Substitutions in an antibody Fv against a winged helix-turn-helix regulator

The target was a winged helix-turn-helix transcriptional regulator from a Vulcanimicrobiota bacterium.

Target sequence: MFGTAGLDSIFSALGDPTRRRMVERLARGPLRISDVAAGFAMSQPAISKHVKILERSGLVRREVVGREHRLRLSPVAMESASSWIERQRGYWTAAFDRLDAYLKPASAKGRRKKWAPTS

Starting Fv, numbered sequentially along each chain: VH: QVQLVQSGAEVKKPGSSVKVSCKASGGSISYLAVSWVRQAPGQGLEWMGWIYPSSGTTNYAQKFQGRVIITADESSNTAYMELNSLKSEDTAVYYCAKEVIVEDESSGDDGFADVYIWGQGTMVTVSS VL: DIVLTQTPLSLPVSLGDQASISCRSSQSLLLFLFLNSLHWYLQKPGQSPKLLIYKVSNRLSGVPDRFSGSGSGTDFTLKISRVEAEDLGVYFCSQEALQNPWTFGAGTKLELK

A model of the two together, with the target as the first chain:
């Protein structure tokens, strides 16, 4: 079962560049902790601490395949954070469209211009 | 700085196999991923798969699943790509690319990134 | 698979010109928390691709500051403020979006008029 820590914990866990890098690596699929932490110049206790923070946030869960322990990204946690961000972008885009329409009502042709790119 | 030296050009018959090597120097093959990418003459780049040499974990592009085997030997600091059941459309330059961590002073945030460095390429020609 | 469409495919320039190359993704590259896994490579004849810009706008160490990258979501641009002879070659955009196979644009050949 993926964690239920909520958005505050998820965003707090992503406030660290090392943990963001670990998440990026895990997006390719499940990996052993040694693969997730590969190439970082840090102690094993420091690596373990980062992994624990990611697990407690619900972004990452540990799974067992045979005798092997792997880390995997949580689809639910990723969707929760992504949805919140996309809602904020949509809200701001709509607000700018309303402002643009208000500022240009006297256009000779009455046309409305899109004010923001989509991503 | 890590450098990658690949094995020499090969001419192969259809139905045969090729195994290309990629030896790292100036750093270890072991950390992060090694990818294989090919480029047919006059065409673009096509990703084939990756390996994490430290664990042996692999992921293959669906197009090559069942035909490609990517391996690594940490003791010789070398990664390998074997492509089986060769066809004329497999004629290409095959590149290995190794993920390395770089420190980027111009970034202003984080200060490092995982990026690929590339070998010189290996021409494999498949002809009857 | 995510398709990257580069325009133009051929870009004739004079030395000293500004050059602009577009890369358009078939779907958004904002896979998680606005992370964009779009990179730019230069391949000179007979050579392997060389990374110039990673994650949209970050210049790799040693890449001249006349190169800049920008964009978000589906639309990305590489600009060269003042083209020099060493900049000639084929430019590829590449997406290494998390959860997707790695794909490359078809290339833009930057060449002298």
């Amino acid at each position: 079962m993926f964690g239920t820590a909520g958005l505050d914990s998820i965003f707090s866990a992503l406030g660290d560049p090392t943990r963001r890098r670990m998440v990026e690596r895990l997006a390719r699929g499940p990996l052993r902790i040694s693969d997730v932490a590969a190439g970082f110049a840090m102690s094993q206790p420091a690596i373990s601490k980062h992994v624990k923070i990611l697990e407690r946030s619900g972004l990452v869960r540990r799974e067992v395949v045979g005798r092997e322990h792997r880390l995997r990204l949580s689809p639910v946690a990723m969707e929760s954070a992504s949805s919140w961000i996309e809602r904020q972008r949509g809200y701001w885009t709509a607000a700018f469209d309303r402002l643009d329409a208000y500022l240009k009502p006297a256009s000779a042709k009455g046309r409305r211009k899109k004010w923001a790119p989509t991503s | 700085q890590v450098q990658l030296v690949q094995s020499g050009a090969e001419v192969k018959k259809p139905g045969s196999s090729v195994k290309v090597s990629c030896k790292a120097s100036g750093g270890s093959i072991s950390y992060l991923a090694v990818s294989w990418v090919r480029q047919a003459p006059g065409q673009g780049l096509e990703w084939m798969g990756w390996i994490y040499p430290s664990s042996g974990t692999t992921n293959y592009a669906q197009k090559f699943q069942g035909r490609v085997i990517i391996t690594a030997d940490e003791s010789s600091n070398t990664a390998y790509m074997e492509l089986n059941s060769l066809k004329s459309e497999d004629t290409a330059v095959y590149y290995c690319a190794k993920e390395v961590i770089v420190e980027d002073e111009s970034s202003g945030d984080d200060g490092f990134a995982d990026v690929y460095i590339w070998g010189q390429g290996t021409m494999v020609t498949v002809s009857s | 698979d995510i398709v990257l469409t580069q325009t133009p495919l051929s870009l004739p320039v004079s030395l000293g010109d500004q050059a602009s190359i577009s890369c358009r993704s078939s779907q958004s590259l904002l896979l998680f928390l606005f992370l964009n896994s779009l990179h730019w490579y230069l391949q000179k004849p007979g050579q392997s691709p060389k990374l110039l810009i990673y994650k949209v706008s970050n210049r790799l160490s040693g890449v001249p500051d006349r190169f800049s990258g920008s964009g978000s979501g589906t639309d990305f641009t590489l600009k060269i403020s003042r083209v020099e002879a060493e900049d000639l070659g084929v430019y590829f955009c590449s997406q290494e979006a998390l959860q997707n196979p790695w794909t490359f644009g078809a290339g833009t050949k930057l060449e002298l008029k």

All structures were generated computationally, and the effects on binding were predicted from them rather than measured.

Candidate 1 combined VH Y31F and L32E. The tyrosine had rested against target Ala38, and the leucine against target Arg25. The modelled interface deteriorated sharply. No reliable binding pose emerged, so the contacts could not show which substitution was responsible.

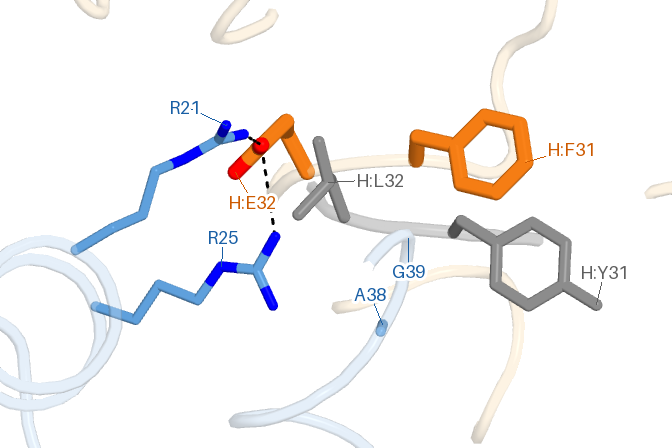
VH Y31F and L32E near target Arg21, Arg25, Ala38 and Gly39, with old side chains gray, new ones orange and target residues blue. Dashes in these pictures mark polar contacts in a single prediction; the discussion ignores those that don't recur across predictions.

Candidate 2 carried VH I101T in CDR-H3, where isoleucine had touched target Gly39. This improved the modelled interface and became the parent sequence. Threonine kept that contact and added hydrogen bonds to target Arg25 and the Ala38 backbone. Its hydroxyl probably satisfied polar groups that isoleucine could not, while preserving a branched shape.

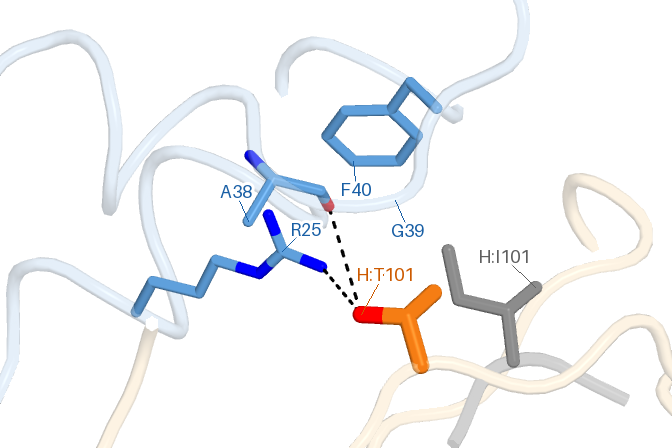
VH I101T beside target Arg25, Ala38 and Gly39.

Candidate 3 brought together VH S54T, VH D114S and VL L33E. The serine had hydrogen-bonded to target Arg32 and Asp35, the aspartate had formed a salt bridge with target Arg25, and the leucine had touched target Met78. The modelled interface deteriorated severely, leaving no dependable pose. Losing a charge pair or putting a carboxylate against a hydrophobic surface could each have contributed.

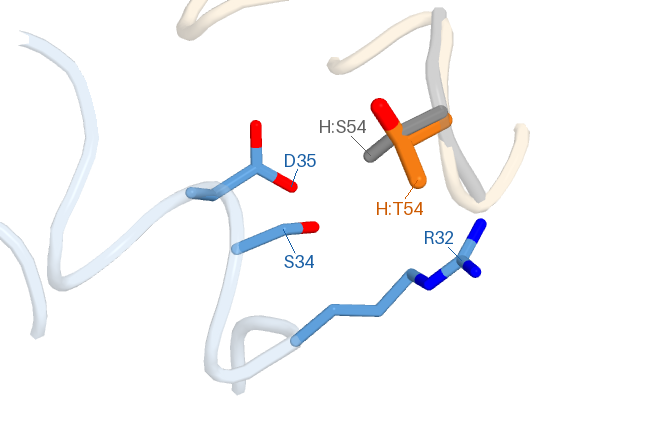
VH S54T overlaid on the parent's pose, near target Arg32, Ser34 and Asp35.

Candidate 4 introduced VH S55Y in CDR-H2, where serine had only grazed target Arg32, Glu68 and Arg70. The modelled interface deteriorated. Tyrosine lay against target Leu31, Arg32 and Arg70, but covering charged groups with a bulky ring may have cost more than the packing returned.

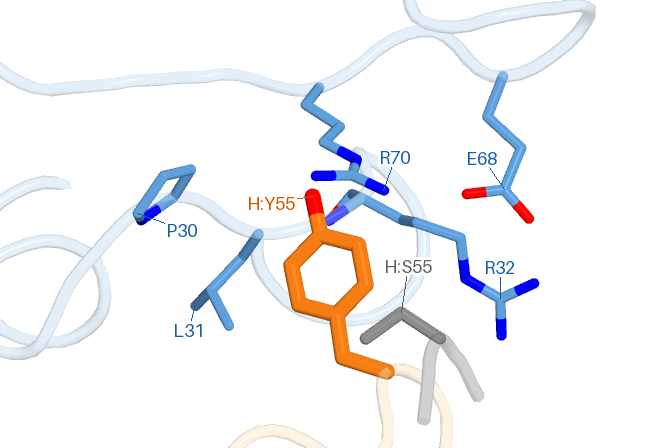
VH S55Y with target Leu31, Arg32, Glu68 and Arg70.

Candidate 5 paired VL L33F and L98F, replacing leucines that had contacted target Met78 and Ala27, respectively. The modelled interface improved, and both substitutions entered the parent sequence. VL Phe33 reached target Phe11, Leu14, Ala81 and Ile85, while VL Phe98 stayed on target Ala27. Fuller coverage of the hydrophobic helical surface was a plausible reason, though neither substitution was tested alone.

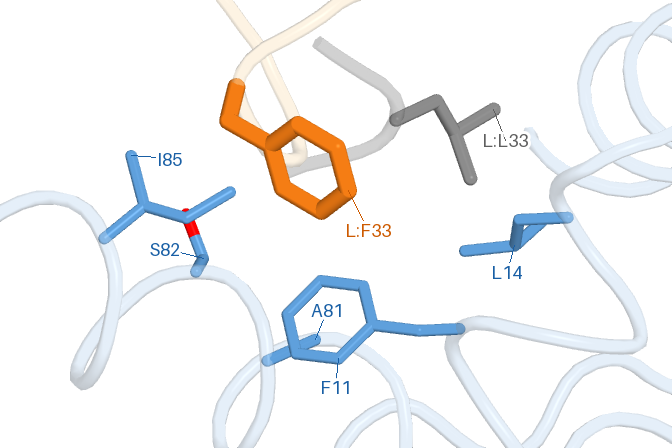
VL L33F among target Phe11, Leu14, Ala81 and Ile85, with the old binder overlaid on the new pose.

Candidate 6 made VH D110V and VL F32V. The aspartate had paired with target Arg21, and the phenylalanine had lain against target Leu73 and Met78. Together they made the modelled interface deteriorate. VH Val110 touched target Pro17, Thr18 and Arg21 without a salt bridge, and VL Val32 scarcely reached target Met78 and Ser82. Both lost charge and lost reach may have mattered.

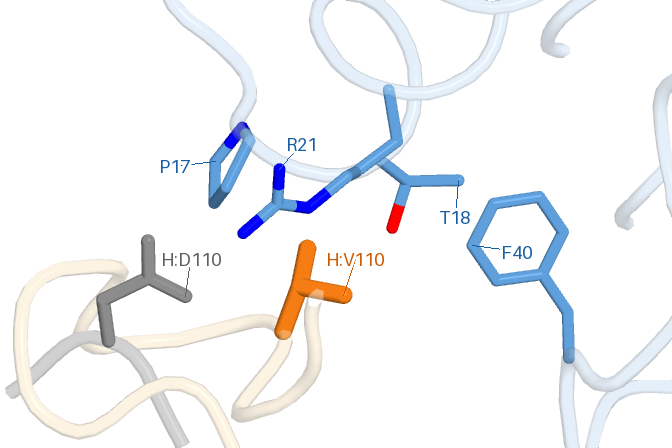
VH D110V near target Pro17, Thr18 and Arg21, with the old binder overlaid on the new pose.

Candidate 7 combined VH Y52K, VH T101I and VL L35F. The tyrosine had hydrogen-bonded to target Arg28 and touched Leu31, the threonine had bonded to target Arg25 and Ala38, and the leucine had contacted target Glu24. A large deterioration of the modelled interface followed. The lysine and phenylalanine made only glancing contacts, and the isoleucine kept just target Gly39. The lost hydrogen bonds and a positive charge near target Arg28 were possible causes.

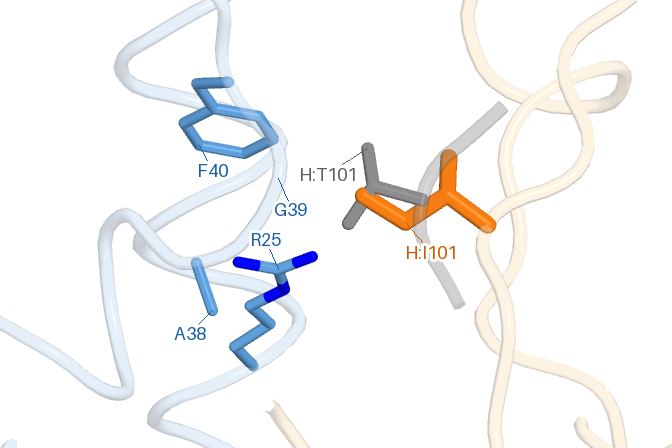
VH T101I beside target Arg25, Ala38 and Gly39.

Candidate 8 carried VH F112E, at a residue whose backbone had hydrogen-bonded to target Arg21. The modelled interface deteriorated, even though glutamate formed a salt bridge with that arginine. Hydrogen bonds from VH Thr101 to target Arg25 and from VH Leu32 to target Asp35 disappeared, suggesting that the ring had helped position the surrounding loops.

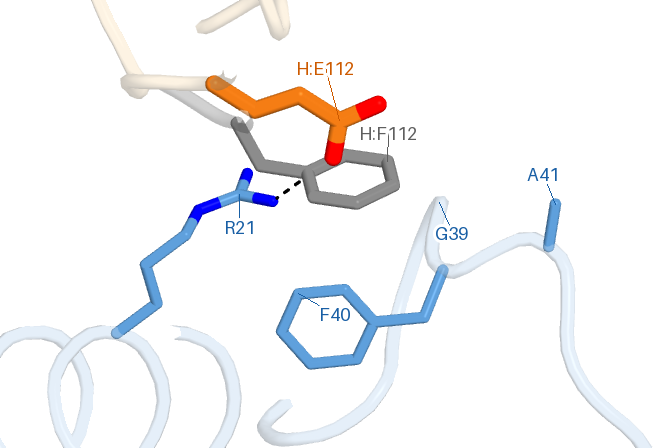
VH F112E with target Arg21, Gly39 and Phe40.

Candidate 9 introduced VH S30N, where serine had just brushed target Asp35. The modelled interface was essentially unchanged, and the parent sequence was kept. Asparagine found no stable partner, consistent with a peripheral position.

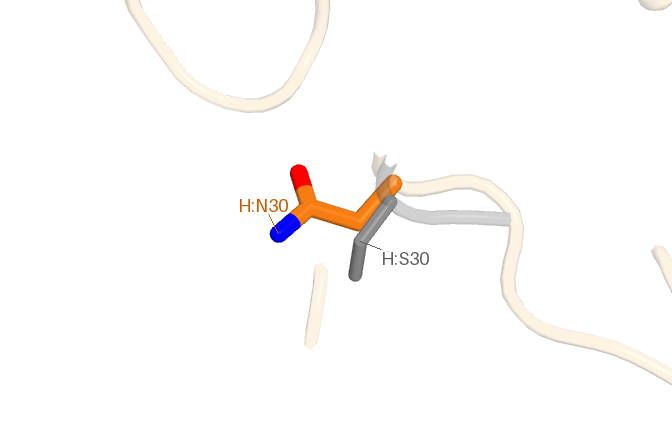
VH S30N, with no target residue close enough to draw.

Candidate 10 contained VH Y31G, VH T101I and VL F32L. On the target, the tyrosine had touched Ser34 and Ala38, the threonine had bonded to Arg25 and Ala38, and the phenylalanine had met Leu73 and Met78. The modelled interface held about level, so nothing was carried forward. Glycine made little contact, isoleucine lost the hydrogen bonds, and leucine settled against target Met78 and Ala81. Gains and losses may have cancelled.

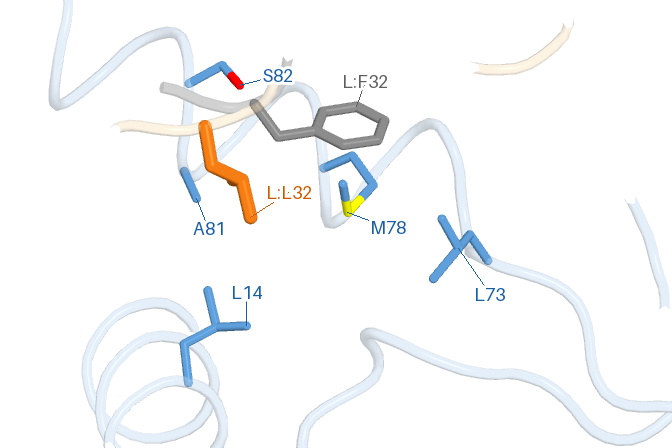
VL F32L near target Leu73, Met78 and Ala81.

Candidate 11 made VH Y52W, replacing the tyrosine that had bonded to target Arg28 and touched Leu31. The modelled interface deteriorated markedly. Tryptophan contacted target Arg25, Leu31 and Asp35 but lacked the Arg28 bond, and neighbouring CDR-H1 lost contacts. The site apparently needed tyrosine's hydroxyl or size, beyond an aromatic ring alone.

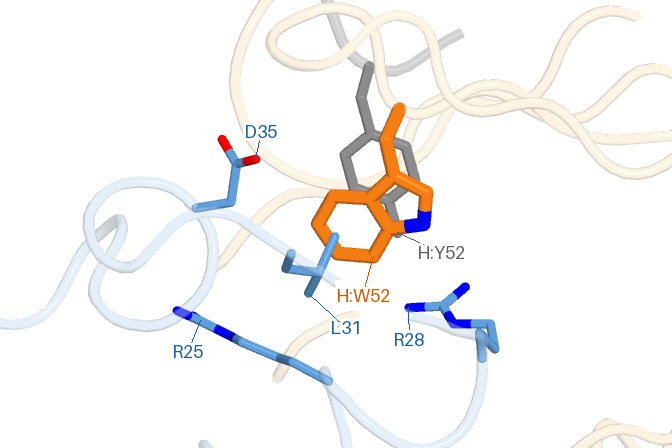
VH Y52W among target Arg25, Arg28, Leu31 and Asp35.

Candidate 12 paired VH T57I with VL F32L. The threonine had hydrogen-bonded to target Arg70, and the phenylalanine had contacted target Leu73 and Met78. The modelled interface neither improved nor deteriorated appreciably, and the parent sequence stood. Isoleucine leaned on target Arg70 and leucine on target Met78, Ala81 and Ser82, seemingly an even trade.

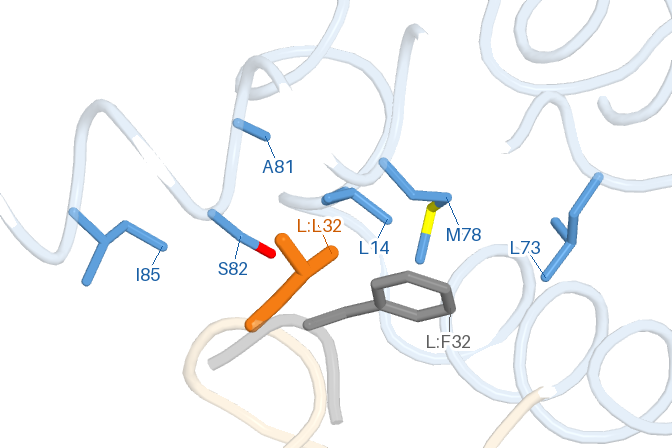
VL F32L with target Leu73, Met78, Ala81 and Ser82.

Candidate 13 joined VH D114R to VL F32L. The aspartate had paired with target Arg25, while the phenylalanine had rested on target Leu73 and Met78. The modelled interface deteriorated greatly, and the pose shifted. The new arginine bonded to the backbone of target Glu24 but sat close to target Arg28. Since the leucine made the same contacts as in candidate 12, charge reversal was the likelier cause.

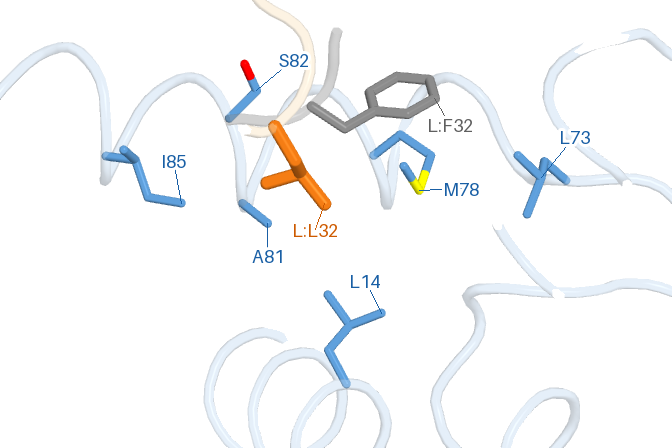
VL F32L beside target Met78, Ala81, Ser82 and Ile85.

Candidate 14 combined VH Y31K, S55A and Y116P. VH Tyr31 had touched target Ser34 and Ala38, VH Ser55 had met target Arg32, and VH Tyr116 had skimmed target Arg28. The modelled interface deteriorated steeply. Alanine's backbone bonded to target Arg70, but lysine made little contact and proline none that persisted. Proline might have distorted CDR-H3, although its effect was not isolated.

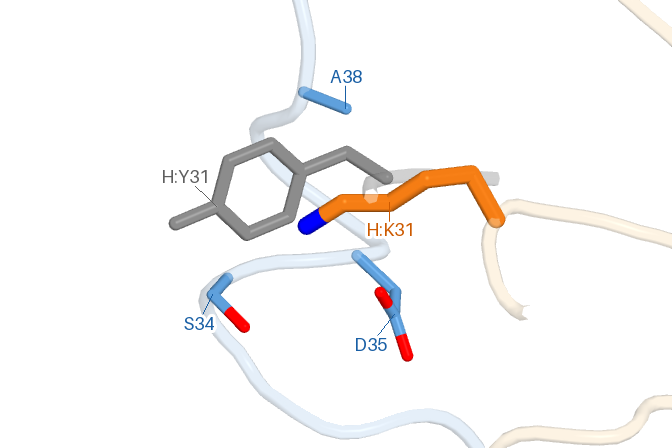
VH Y31K near target Ser34, Asp35 and Ala38.

Candidate 15 contained VH Y31G, VH T57I and VL F32L. On the target, the tyrosine had contacted Ser34 and Ala38, the threonine Arg70, and the phenylalanine Leu73 and Met78. The modelled interface improved, giving a new parent sequence. Isoleucine met target Leu31 and Arg70, and leucine met target Leu14, Met78 and Ala81. Only VH Y31G separated this from candidate 12, so glycine seemed to help in this background. It hardly touched the target, but perhaps let neighbouring loops settle, as VH Ser55 gained a hydrogen bond to target Asp35.

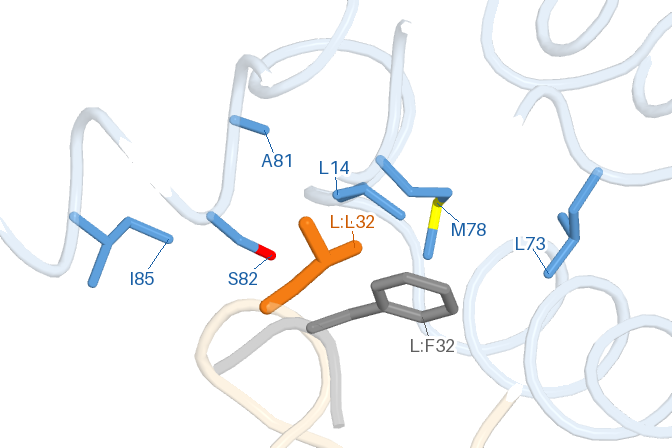
VL F32L among target Leu14, Leu73, Met78 and Ala81.

Candidate 16 made VH Y52N, D110Y and D114V. The tyrosine had engaged target Arg28, Leu31 and Asp35, while the aspartates between them had formed salt bridges with target Arg21 and Arg25. The modelled interface deteriorated drastically, with no trustworthy pose to inspect. Removing both acids and the ring plausibly left the target's arginines poorly matched.

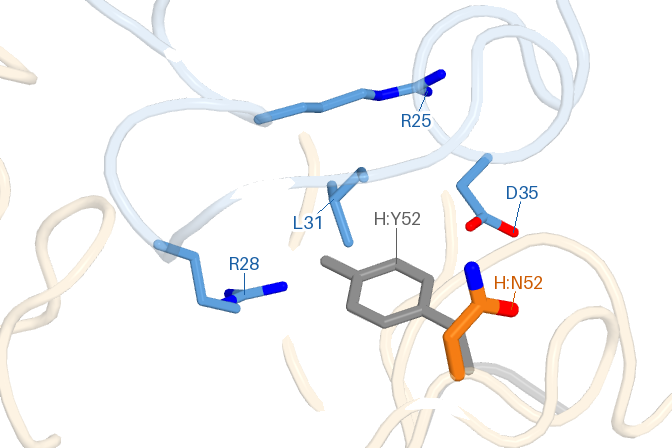
VH Y52N overlaid on the parent's pose, near target Arg28, Leu31 and Asp35.

The best design was candidate 15, carrying VH Y31G, T57I and I101T with VL F32L, L33F and L98F. Its modelled interface was greatly improved over the start and was predicted with moderate confidence.

Final sequence: VH: QVQLVQSGAEVKKPGSSVKVSCKASGGSISGLAVSWVRQAPGQGLEWMGWIYPSSGITNYAQKFQGRVIITADESSNTAYMELNSLKSEDTAVYYCAKEVTVEDESSGDDGFADVYIWGQGTMVTVSS VL: DIVLTQTPLSLPVSLGDQASISCRSSQSLLLLFFLNSLHWYLQKPGQSPKLLIYKVSNRLSGVPDRFSGSGSGTDFTLKISRVEAEDLGVYFCSQEAFQNPWTFGAGTKLELK

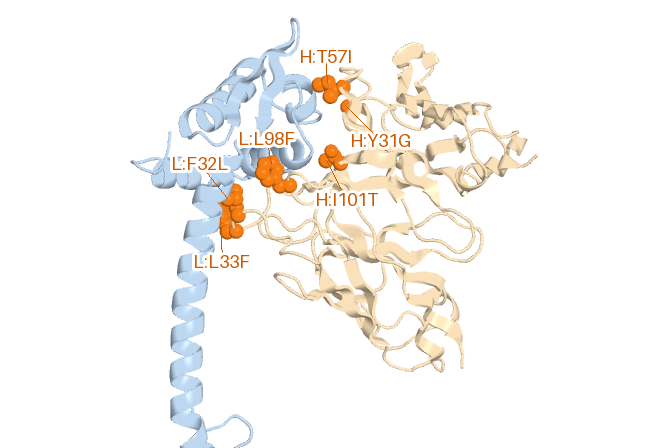
The final complex, with the target pale blue, the binder pale orange and side chains that differ from the start as orange spheres.

The predictions favored acidic residues facing the target's arginines: VH Asp110 and Asp114 at the Arg21 and Arg25 patch, and VH Glu99 and VL Glu96 at Arg28. VH Tyr52 supplied both a ring and a hydrogen bond to target Arg28. Small, polar VH Thr101 helped when introduced, although its contacts were not evident in the final model. Against the hydrophobic surface around target Leu14, Met78 and Ile85, the favored design placed leucine at VL 32 and phenylalanine at VL 33, with VL Phe98 covering target Ala27 and Leu73. VH Gly31 and Ile57 were favored in combination with VL Leu32.

The predictions argued against replacing VH Tyr52, putting a bulky ring at VH 55, or exchanging VH Phe112 for an acid. Less directly, combined substitutions disfavored removing VH Asp110 or Asp114, shrinking VL 32 to valine, or placing a charge at VL 33.